# Editing a minibinder against a KTSC domain

The target was a KTSC domain-containing protein from Bacteroidota, possibly just one domain of it, and the binder was a helical miniprotein of 88 residues.

Target: MPSSVVLRINYHLELKALTVTFISGEIYLYENVPEKIYKEFKASVSKGNYLNRKIKKCYRAKKVL

Starting binder: HLSAKEILNIIKREFEKQGLHPAYIIYFLAIAARGNLSEKEIAKILGGDKKKAKKFVKIREAVKKMGIKLSRKVLFEILNLFLEENAQ

This is the structural model for those sequences.
């Protein structure tokens, strides 16, 4: 698996979509993510752990770039 | 001549002309990175939204007519600027 170190997260409320930028420069879009989940992710102590436990397991991803 | 910021502003204006919410720029850039996708292929990425796909094609053609080339390097720069502006 490529690096999972999270550099930045963005939430696009109008799309209910979450964008995750990794230190590698890769950018992924997770679709159909409720705002509540984004807020929990943003508040989490470990972004990598939350991403792996919750986001990747529950939501479809598209690689943006 | 055009900077990534100037190109992003052009794309934002084209989105406004089409009545598209600027958040959809993320999809537009992702689609541009995949090459010259057909309207059908674009609609599939957009969850079957044929009207929005048609608008994306119009915006792609408008940008092309301005002589703007959306190379992978340029797309990366634009995308990062867009995400930085919308950081939360």

The site lay mostly on the target's strands, where nonpolar I27, L29, V64 and L65 sat among polar residues such as R8, N10, E31 and K62, with E14 and L15 contributed by a helix. All structures and binding outcomes here were computed, and none was measured. Each round edited the template, meaning the best binder so far.

## Round 1: A to Y at 23, Y to D at 27

Introducing A to Y at position 23 and Y to D at position 27 greatly weakened predicted binding. Both original residues, on binder helix 2, had touched target L15, and Y27 had also met target L29 and hydrogen-bonded to E31. No reliable complex emerged. Aspartate may have repelled that glutamate, or the new tyrosine crowded the leucine.

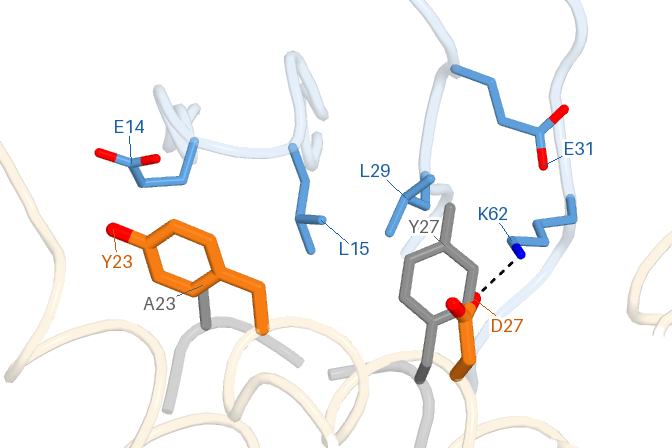
Y to D at 27 and A to Y at 23, old side chains gray and new orange, with target L15, L29 and E31 in blue. These views use one predicted model apiece and draw its polar contacts as dashes; the text goes by what most predictions agree on, which may be fewer bonds.

## Round 2: A to K at 23, R to D at 34

Built into the template, A to K at position 23 and R to D at position 34 sharply loosened modelled binding. Binder A23 had rested against target L15, and R34 had hydrogen-bonded to the backbone of target K63. The variant's placement was uncertain, but aspartate could not have replaced arginine as a hydrogen-bond donor.

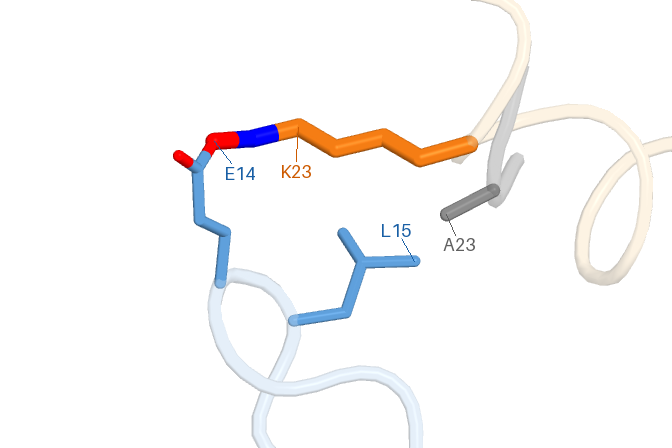
A to K at 23, near target E14 and L15.

## Round 3: L to I at 79, L to R at 83

With L to I at position 79 and L to R at position 83, the predicted hold was far looser. On binder helix 5, L79 had covered target I27, V64 and L65, while L83 met target N10 and I27. No dependable pose remained, perhaps because arginine brought charge against a nonpolar surface.

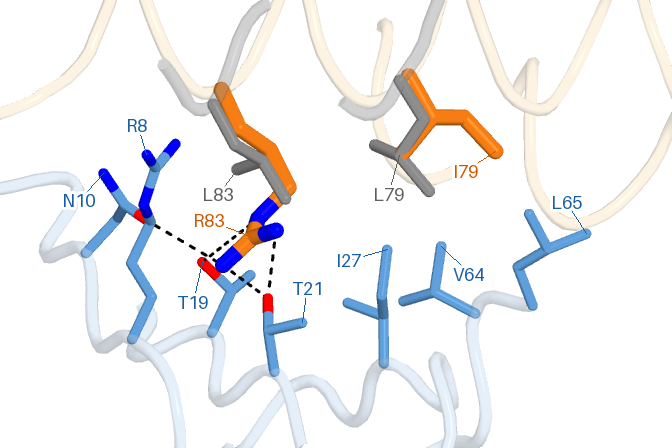
L to R at 83 and L to I at 79, with target N10, I27, V64 and L65.

## Round 4: R to Y at 34, R to E at 72

The prediction for R to Y at position 34 with R to E at position 72 was strongly unfavorable. The edits replaced the binder's link to the target K63 backbone and a helix 5 arginine that grazed target L65. Without a credible complex, the structural cause stayed unclear.

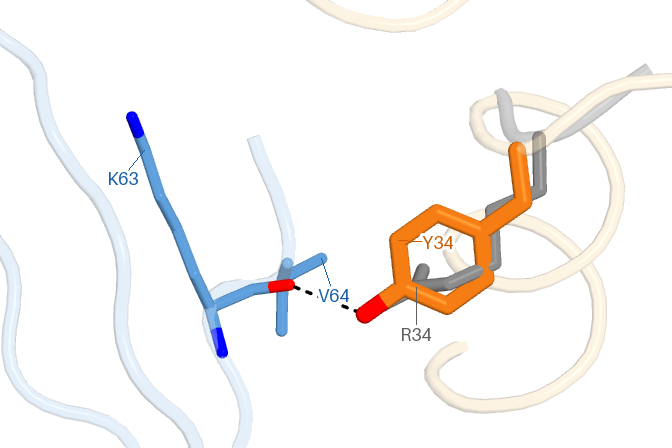
R to Y at 34, beside target K63 and V64.

## Round 5: L to E at 75, L to F at 83

Once L to E at position 75 and L to F at position 83 went in, computed binding fell steeply, leaving no trustworthy pose. Binder L75 had only brushed target L65, so glutamate might have disturbed the binder's own packing. Phenylalanine may also have fitted poorly where leucine had met target N10 and I27.

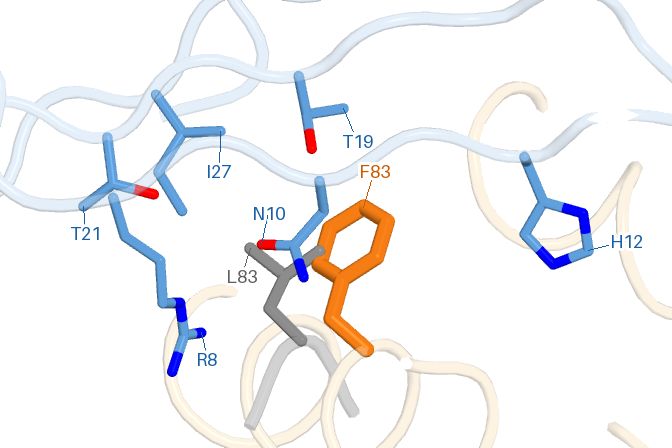
L to F at 83, with target N10, T19 and I27.

## Round 6: A to S at 33, R to Q at 34

On the template, A to S at position 33 and R to Q at position 34 loosened predicted binding. Binder S33 kept alanine's contact with target L65 and added a hydrogen bond to the V64 backbone. Binder Q34, however, lost the bond to target K63, plausibly because glutamine was too short.

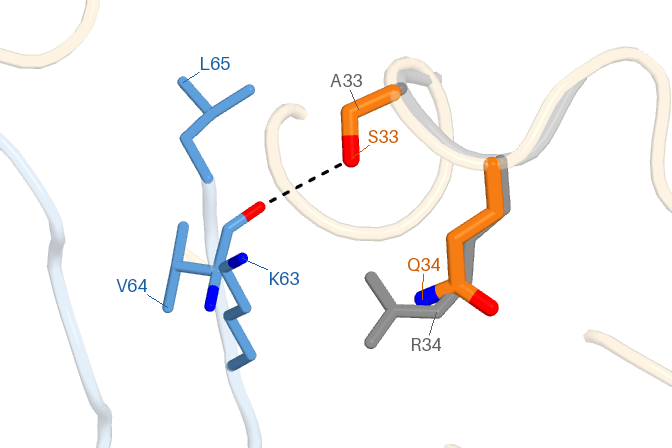
A to S at 33 and R to Q at 34, along target K63, V64 and L65.

## Round 7: L to A at 75, E to K at 77

The edits were L to A at position 75 and E to K at position 77, and the modelled grip was much looser. Neither position had engaged the target appreciably. Yet binder A30 and L79 lost target V64, and R34 lost target K63, while binder I26 gained target H12. This suggested an indirect shift in how the helices sat.

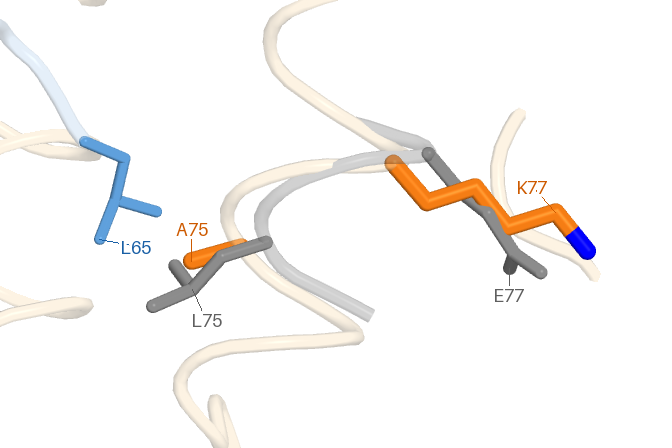
L to A at 75 and E to K at 77, with target L65.

## Round 8: A to I at 33, E to F at 84

For A to I at position 33 with E to F at position 84, the computed verdict was very unfavorable. Binder A33 had sat against target L65, whereas E84 had hardly reached target R8. The variant could not be placed reliably, possibly because branched isoleucine needed more room than alanine.

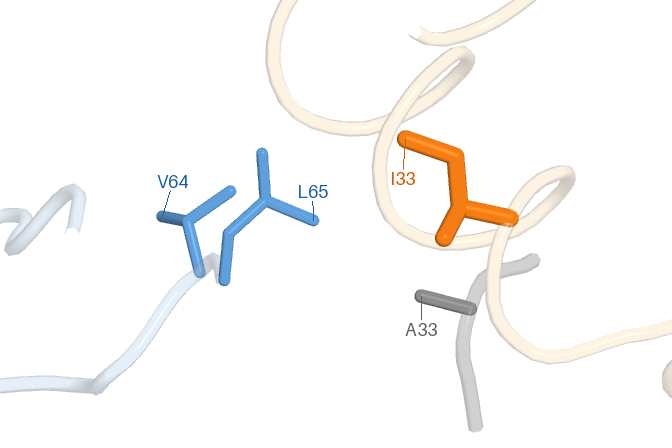
A to I at 33, beside target V64 and L65.

## Round 9: L to K at 79, N to F at 80

Introducing L to K at position 79 and N to F at position 80 severely weakened expected binding. Lysine put a charge where leucine had met target I27, V64 and L65, and phenylalanine could not reproduce asparagine's hydrogen bond to target R8. Either could explain why no convincing complex formed.

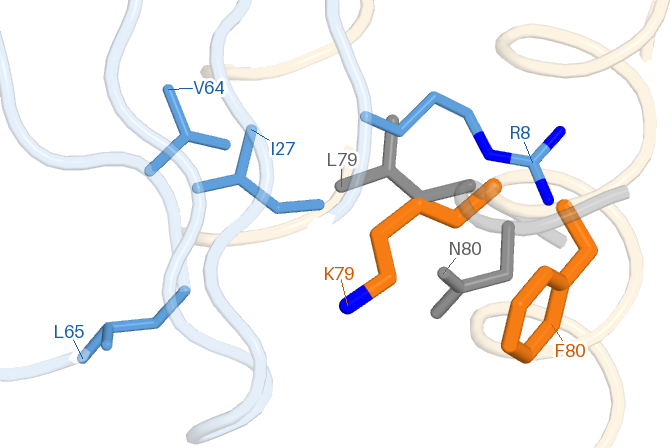
L to K at 79 and N to F at 80, with target R8, I27, V64 and L65.

## Round 10: F to K at 76, L to I at 83

Placed in the template, F to K at position 76 and L to I at position 83 loosened computed binding. Binder K76 hydrogen-bonded to the target G25 backbone and lay against L65, both of which phenylalanine had only skimmed. Binder I83 still touched target N10 and I27, but its backbone bond to N10 disappeared. Binder N80 and Q88 also lost contacts, suggesting that the end of helix 5 had shifted.

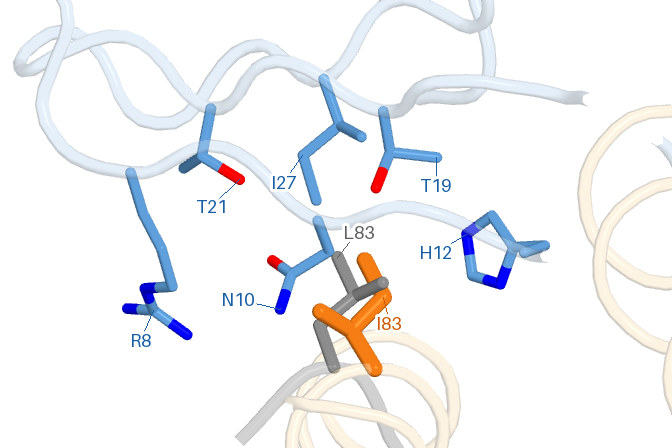
L to I at 83, with target R8, N10 and I27.

## Round 11: A to T at 30, L to Y at 83

After A to T at position 30 and L to Y at position 83, the predicted hold was far looser. Binder T30 kept alanine's contact with target V64. Binder Y83 additionally reached target R8 and T19, hydrogen-bonding to the latter, but lost the backbone bond to N10. That loss may have mattered, though contacts also grew elsewhere and did not readily explain the drop.

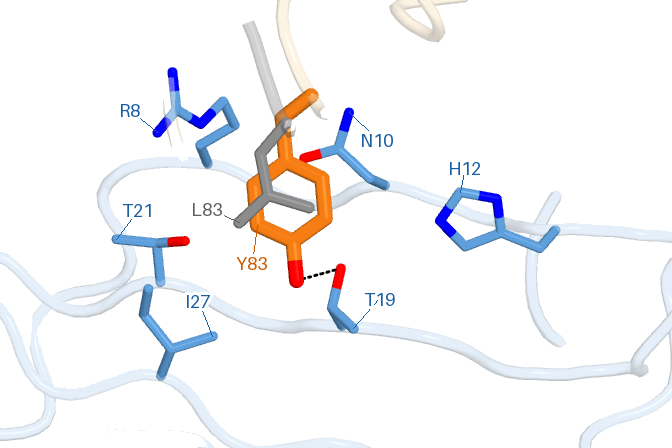
L to Y at 83, among target R8, N10, T19 and I27.

## Round 12: I to L at 26, L to K at 79

Pairing I to L at position 26 with L to K at position 79 was predicted to be highly unfavorable, and the pose was unresolved. Binder I26 had only light contacts, including target L29 and V64. Lysine seemed the likelier culprit, again replacing a leucine that had faced nonpolar target residues.

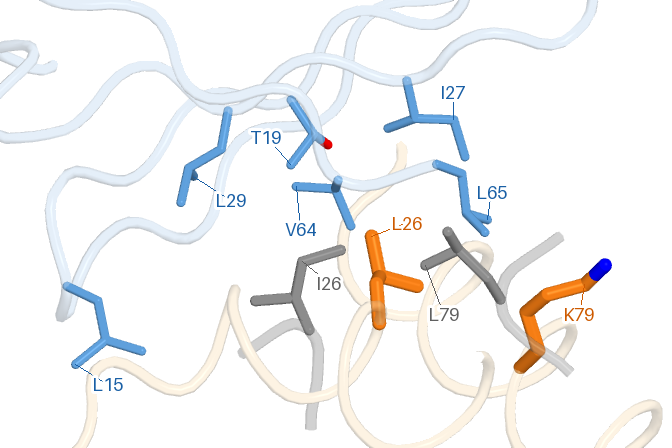
I to L at 26 and L to K at 79, with target I27, L29, V64 and L65.

## Round 13: R to M at 34, A to N at 87

With R to M at position 34 and A to N at position 87 introduced, modelled binding weakened greatly. Methionine, lacking a side-chain donor, lost the bond to target K63. In the binder's tail, N87 lost alanine's faint touch on target N10, and Q88 lost its bond to target Y11 and its packing against Y38. A new hydrogen bond from binder H21 to target E14 apparently did not compensate.

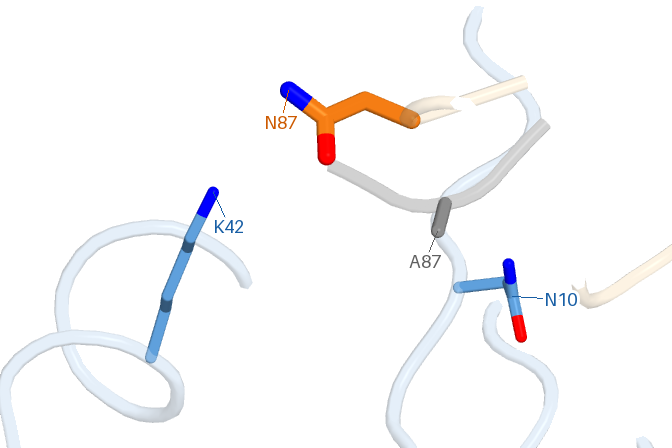
A to N at 87, with target N10 and K42.

## Round 14: A to S at 23, L to V at 79

Engineered into the template, A to S at position 23 and L to V at position 79 tightened predicted binding, and both were carried forward. Binder S23 still met target L15, and V79 retained target I27, V64 and L65. Binder I45, on helix 3, gained packing against target K62. The smaller valine may have allowed closer seating, but neither edit was tested alone.

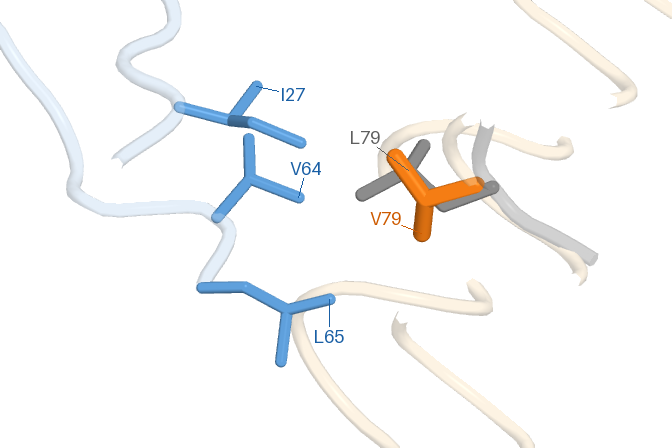
L to V at 79, with target I27, V64 and L65.

## Round 15: I to K at 26, F to Y at 82

Next came I to K at position 26 and F to Y at position 82, and the computed hold was much looser than the new template's. Binder I26 had leaned on target V64, while F82 scarcely met target H12. No reliable pose survived, plausibly because lysine's charge was costly to bury.

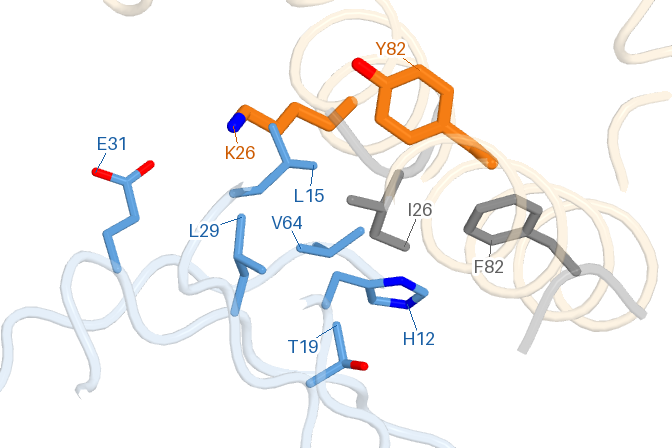
I to K at 26 and F to Y at 82, with target H12, L29 and V64.

## Round 16: A to L at 30, F to R at 76

The prediction for A to L at position 30 with F to R at position 76 was favorable, and both were kept. Binder L30 extended alanine's contact with target V64 to K62 and K63. Binder R76 stayed against target L65 and exchanged packing on G25 for a hydrogen bond to its backbone. Together these gains seemed to outweigh losing binder V79's contact with target I27 and binder N86's bond to target N10.

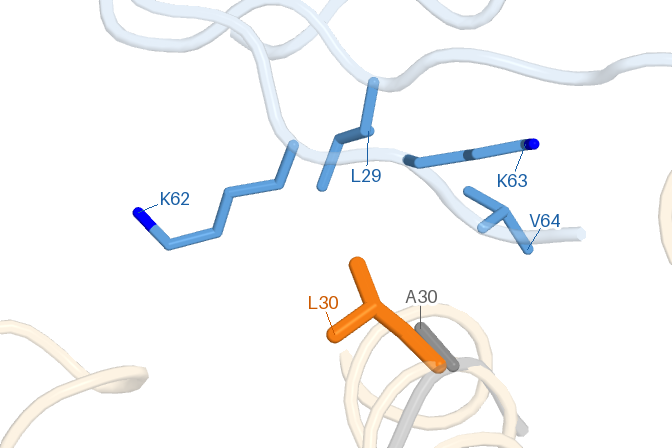
A to L at 30, with target K62, K63 and V64.

## What the predictions favored

The best design came from round 16. It carried S23, L30, R76 and V79, and was predicted to bind far better than the start, with a confidently modelled interface.

Final binder: HLSAKEILNIIKREFEKQGLHPSYIIYFLLIAARGNLSEKEIAKILGGDKKKAKKFVKIREAVKKMGIKLSRKVLREIVNLFLEENAQ

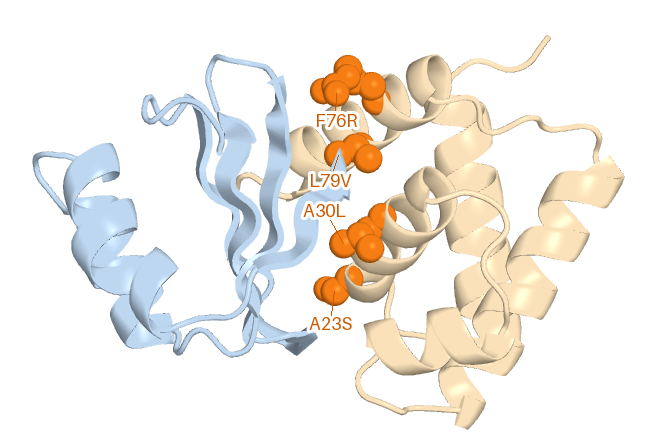
The final complex, target pale blue and binder pale orange, with side chains changed from the start as orange spheres.

The predictions favored a nonpolar center, with binder I26, L30 and V79 gathered on target V64, and binder L83 against target N10, T19 and I27. Alongside it, a small residue at binder position 23 and the aromatic Y24 and Y27 covered target L15. Long hydrogen-bonding side chains suited the rim: binder Y27 reached target E31, while binder R34 and R76 reached the target backbone at K63 and G25.

The predictions disfavored charge at binder positions 26, 27 and 79, bulk at 23 and 33, and every tested replacement of R34, L75 or L83. Because edits always came in pairs, each of these preferences remained an inference.